Scientist: The target is the DNA repair protein RadC from Cyclobacteriaceae: METTTQKEIFRTIGEARISYRPTEIPFSTVTCSDDVETFLRQIWDIDTLEYCESFCVMTLNRANAITSYKIVSTGGSSSVIVDIKIIIQYAILAHASGIIVAHNHPSGNLKPSVADRNLTKKLKNAANTMDIPLLDHIILTKNEYLSFADDGYL

The starting minibinder is: MEVRLSYDEERKILNMEYIADDGKVRVKEPVDFSQLGLEPSSEAFWKEVGEILGLFYETIIDDAGITDEDEKIEVARRILEALEELR

Colleague: Every structure and binding effect we discuss is a computational prediction, not a measurement.

Scientist: Take E48R. In the binder's first helix, E48 hydrogen-bonds to target N118 and forms a salt bridge with K122. What is the consequence for binding?

Colleague: Greatly reduced binding is predicted, with no reliable placement on the target. Arginine probably turns attraction to K122 into repulsion. The starting sequence remains the working design.

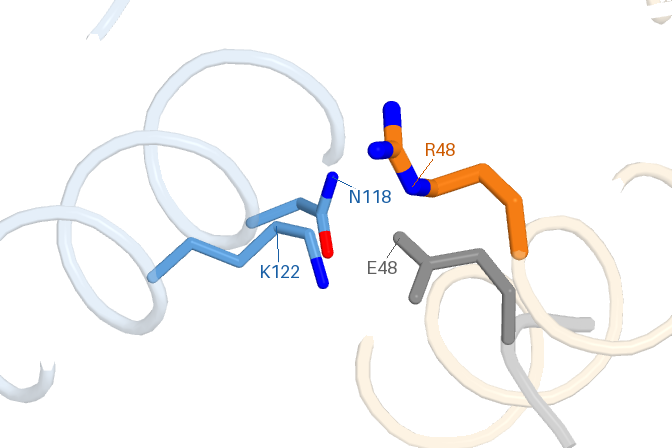
E48R beside target N118 and K122, with the old side chain gray, the new one orange and target residues blue. These views use one predicted model apiece and draw its polar contacts as dashes; the text counts only contacts that most of the models share.

Scientist: Would E29K with E48L make a stronger or weaker candidate? Binder E29, on the third strand, rests against target S113 and V114 and hydrogen-bonds to the V114 backbone, while E48 meets N118 and K122.

Colleague: Much weaker, the prediction suggests, so we drop both. The complex is too uncertain to describe. Losing either glutamate's polar contacts could be responsible.

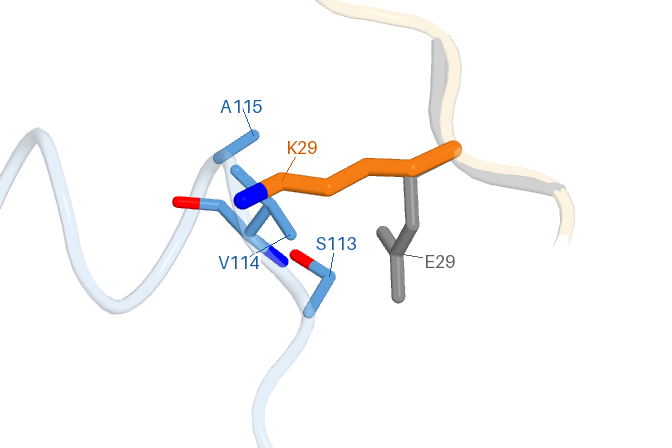
E29K overlaid on the earlier pose, with target S113, V114 and A115.

Scientist: Binder T59, in the first helix, only grazes target K111, V114 and R117. Your call on T59E: keep, cut or indifferent?

Colleague: Cut; predicted binding worsens sharply. E59 forms salt bridges with K111 and R117, but binder D63 loses its bridge to K111. The acids may be crowding each other, though the contacts don't fully explain so large a loss.

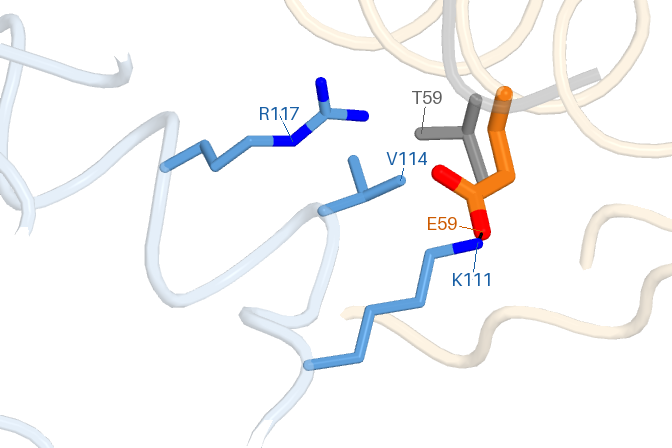
T59E with target K111, V114 and R117.

Scientist: Is the binder improved by L36D? Its loop residue L36 has no lasting contact with the target.

Colleague: It appears so in the prediction. D36 forms a salt bridge with target K122, binder Q35 gains contact with target D83, and binder E51 now pairs with target K121. The added acid likely suits these neighbouring lysines. L36D enters the working design.

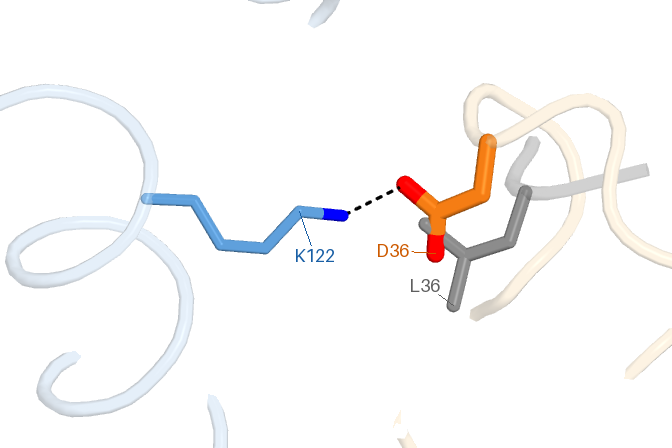
L36D with target K122.

Scientist: Summarise the effect of E29D with E51D. Binder E29 contacts target S113 and V114, and E51, in the first helix, pairs with K121.

Colleague: Reduced binding is predicted, so neither stays. D29 preserves the contacts, backbone hydrogen bond included, but D51 hardly reaches K121. Shorter reach may matter, although the mutations aren't separated here.

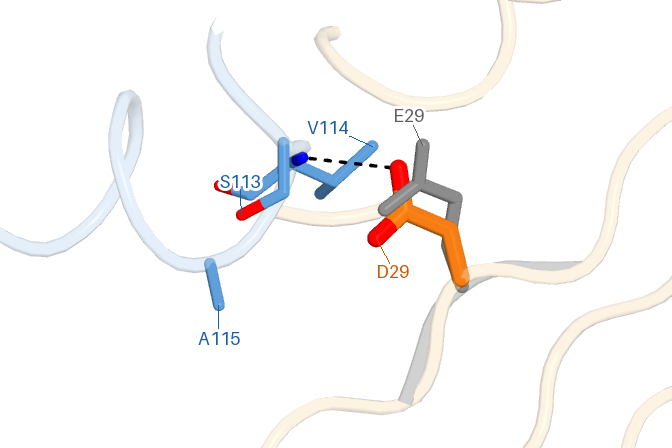
E29D with target S113, V114 and A115.

Scientist: Stronger or weaker with L55W and D63Q? In the binder's first helix, L55 lies against target R117 and N118, and D63 pairs with K111.

Colleague: Far weaker, as modelled, and both are discarded. No dependable binding arrangement emerges. Tryptophan may be too bulky, or neutral glutamine may cost a useful salt bridge.

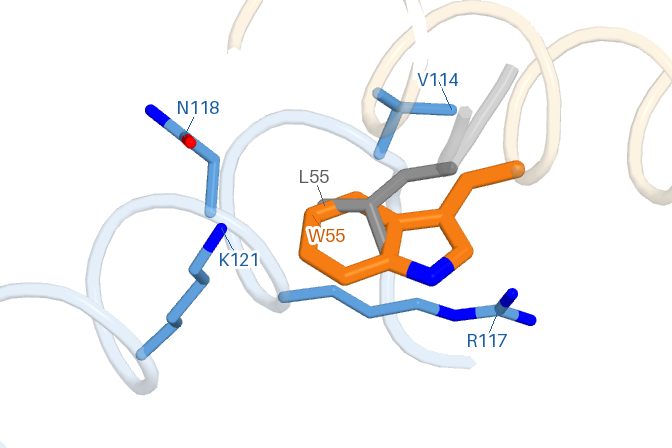
L55W with target V114, R117, N118 and K121.

Scientist: E29A trims the binder glutamate that touches target S113 and hydrogen-bonds to the V114 backbone. Keep, cut or indifferent?

Colleague: Cut; computed binding worsens. A29 still touches V114, and binder T59 settles against it too, but the hydrogen bond and S113 contact disappear. Nonpolar contact apparently doesn't replace them.

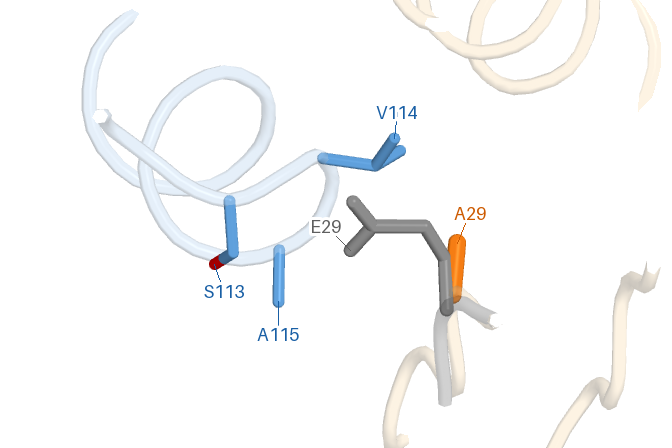
E29A with target S113, V114 and A115.

Scientist: Do E39D and L55F improve the binder? Its loop residue E39 makes no consistent target contact, while L55 meets R117 and N118.

Colleague: They are predicted to, and both join the working design. F55 spreads across target V114, R117, N118 and K121, though binder Q35 loses contact with target D83. D39 remains unengaged. The ring plausibly helps by covering valine and the hydrocarbon stems of the basic side chains, but this candidate doesn't isolate it.

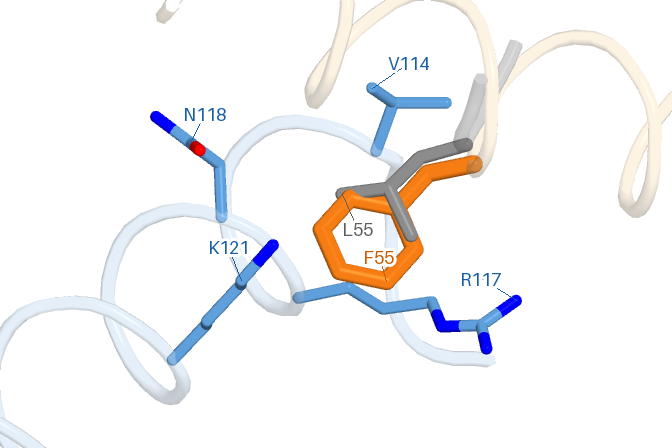
L55F with target V114, R117, N118 and K121.

Scientist: What follows from E2K with E51D? Binder E2, on the first strand, has no persistent target contact, and E51 pairs with K121.

Colleague: Essentially unaltered binding is predicted, so the working design stands. K2 stays out of the interface, and this time D51 holds the bridge to K121. The shorter acid seems tolerable when that pairing survives.

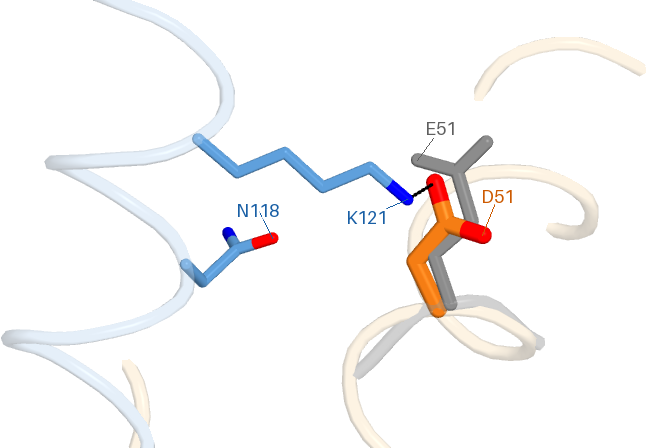
E51D with target N118 and K121.

Scientist: Would D36L with F55L be stronger or weaker? Binder D36 pairs with target K122, and F55 covers V114, R117, N118 and K121.

Colleague: Much weaker by prediction, so D36 and F55 stay. L36 gives up the bridge, L55 reaches only R117 and N118, and binder E51 loses its pairing with K121. D39 is still present, which suggests it cannot sustain the earlier gains alone.

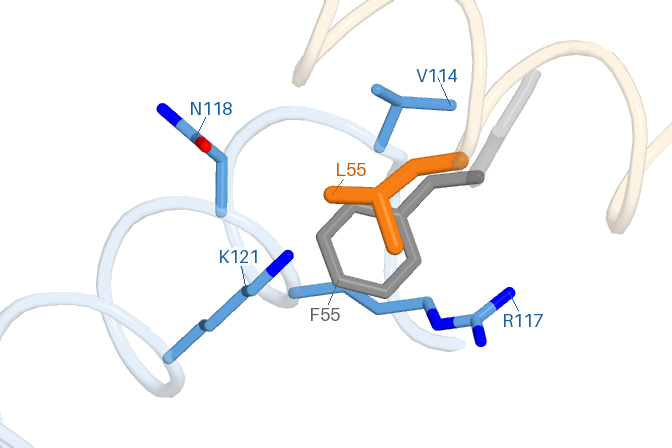
F55L with target V114, R117, N118 and K121.

Scientist: Give me a call on V31M with E48D. Binder V31, on the third strand, touches target A115. E48 hydrogen-bonds to N118 and lies along K122, forming a salt bridge.

Colleague: Cut; expected binding falls steeply. M31 touches V114 as well as A115, but D48 retains only the salt bridge. Binder D32 also loses target I81, and D36 loses its K122 bridge. Aspartate may be too short, or methionine may shift the fit.

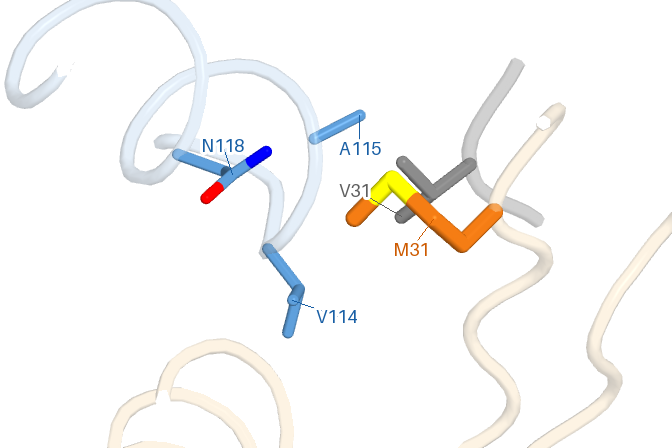
V31M with target V114, A115 and N118.

Scientist: Binder D63 rests against target K111 and pairs with its charge. Is D63E an improvement?

Colleague: It appears not; predicted binding hardly changes, and we retain D63. E63 makes the same contacts, perhaps because a flexible lysine accommodates either length.

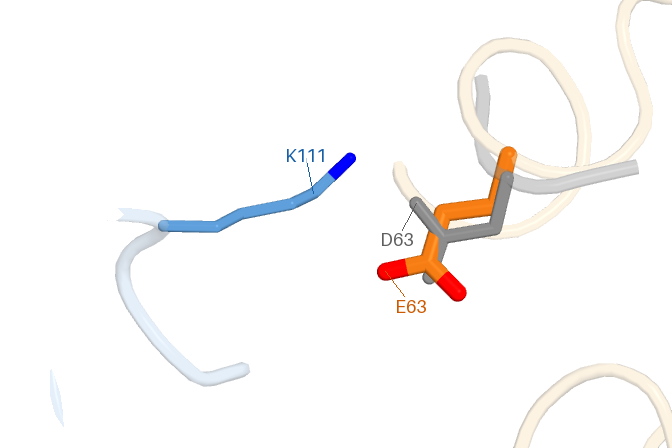
D63E with target K111.

Scientist: Sum up F55W with E58Y. Binder F55 covers target V114, R117, N118 and K121, and E58, a helical turn away, forms a salt bridge with R117.

Colleague: Greatly reduced binding is predicted, so neither is kept. W55 covers the same residues, but Y58 loses the bridge and merely brushes K111. Binder Q35 trades target I81 for D83 and a hydrogen bond to the V82 backbone, V31 gains contact with N118, and E48 no longer lies along K122. The lost charge or a displacement by the larger ring could explain the drop.

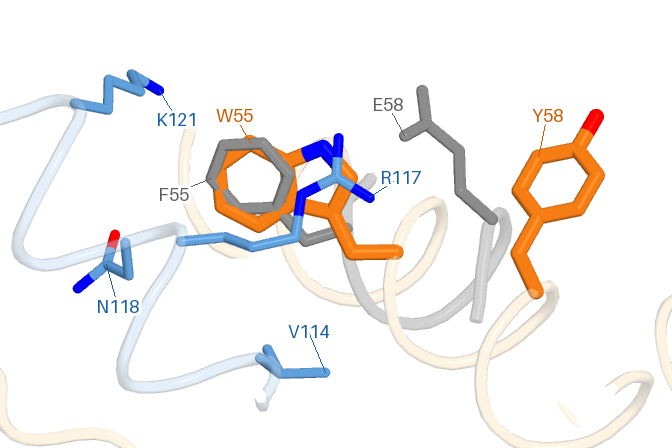
F55W and E58Y with target V114, R117, N118 and K121.

Scientist: Stronger or weaker with E29R? It replaces the binder glutamate that meets target S113 and the V114 backbone.

Colleague: Far weaker, it seems from the prediction, with no trustworthy bound structure. Glutamate presumably accepts a hydrogen bond from the backbone NH, which arginine's side chain cannot do. E29 stays.

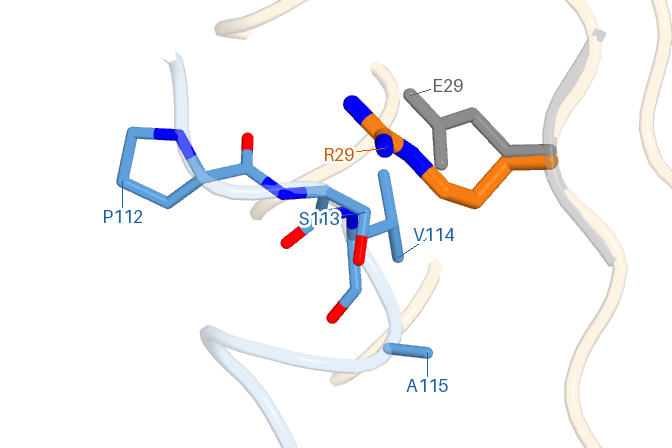
E29R overlaid on the earlier pose, with target P112, S113, V114 and A115.

Scientist: Keep, cut or indifferent on P30K with Q35I? Binder P30, on the third strand, skims target A115, and loop residue Q35 rests on I81.

Colleague: Keep; predicted binding improves, and both enter the working design. K30 still only skims A115, while I35 contacts both I81 and D83. Binder M16 loses contact with target V114. Isoleucine may fit the target's strand better, or removing proline may favor the binder's own strand; either could contribute.

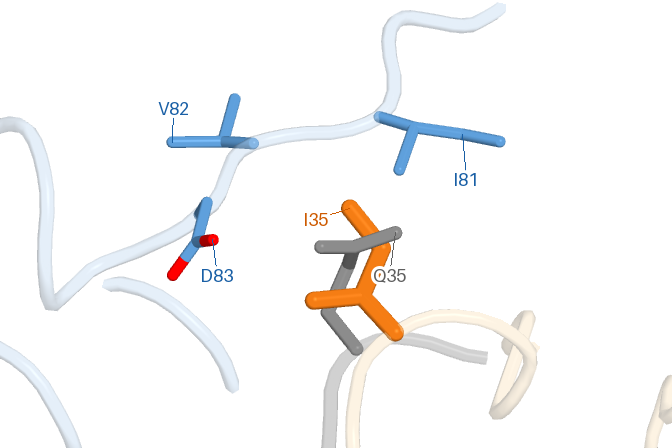
Q35I with target I81, V82 and D83.

Scientist: Is the binder improved by E29P with I52R? Its E29 touches target V114 and hydrogen-bonds to that backbone, and I52, in the first helix, sits against N118.

Colleague: It appears not; modelled binding is far worse, with no convincing placement, so both are dropped. Proline cannot supply that side-chain hydrogen bond and may distort the strand, while arginine brings positive charge toward a basic surface. Their effects can't be separated.

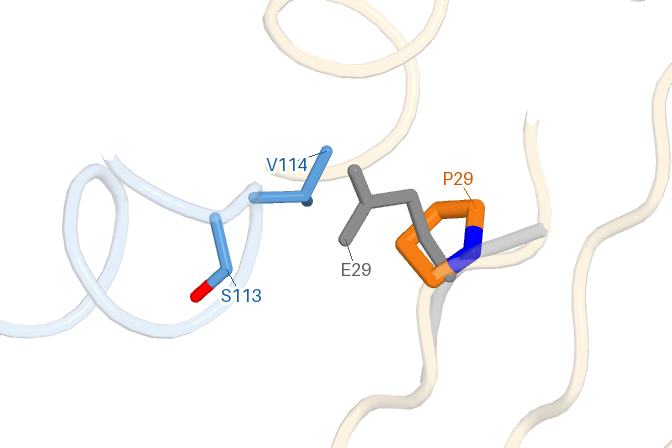
E29P overlaid on the earlier pose, with target S113 and V114.

Scientist: Which design is best overall?

Colleague: The one carrying P30K, Q35I, L36D, E39D and L55F. Its interface is confidently modelled, and its predicted binding is far better than at the start: MEVRLSYDEERKILNMEYIADDGKVRVKEKVDFSIDGLDPSSEAFWKEVGEILGFFYETIIDDAGITDEDEKIEVARRILEALEELR

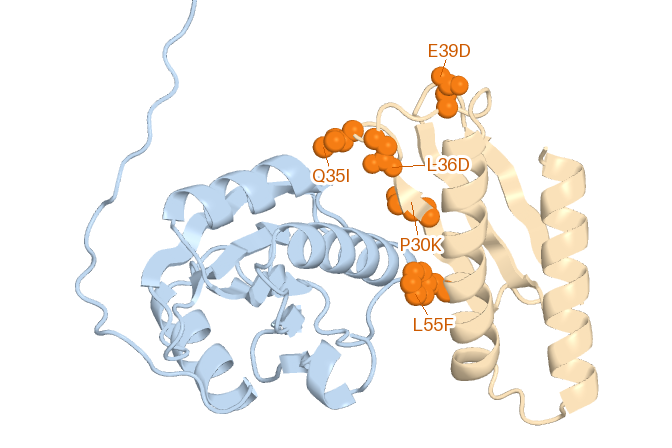
The final complex, with the target pale blue, the binder pale orange and side chains that differ from the start as orange spheres.

Scientist: What does this target want from a binder?

Colleague: The predictions favor well-placed acids facing its basic helix and the adjoining loop: binder D36 and E48 at target K122, E51 at K121, E58 at R117, and either aspartate or glutamate at 63 for K111. Glutamate is favored at binder positions 29 and 48, where it hydrogen-bonds to the V114 backbone and to N118, respectively.

They also favor nonpolar side chains alongside those acids: binder F55 across target V114, R117, N118 and K121, V31 on A115, I52 on N118, and I35 joining D32 at I81. Several of these preferences rest on paired mutations, so they are less certain.

They argue against arginine at binder positions 29 or 48, removing the hydrogen bond at 29, and adding glutamate at 59, despite the salt bridges it makes. Tryptophan at 55 is suspect too, though it never appears alone.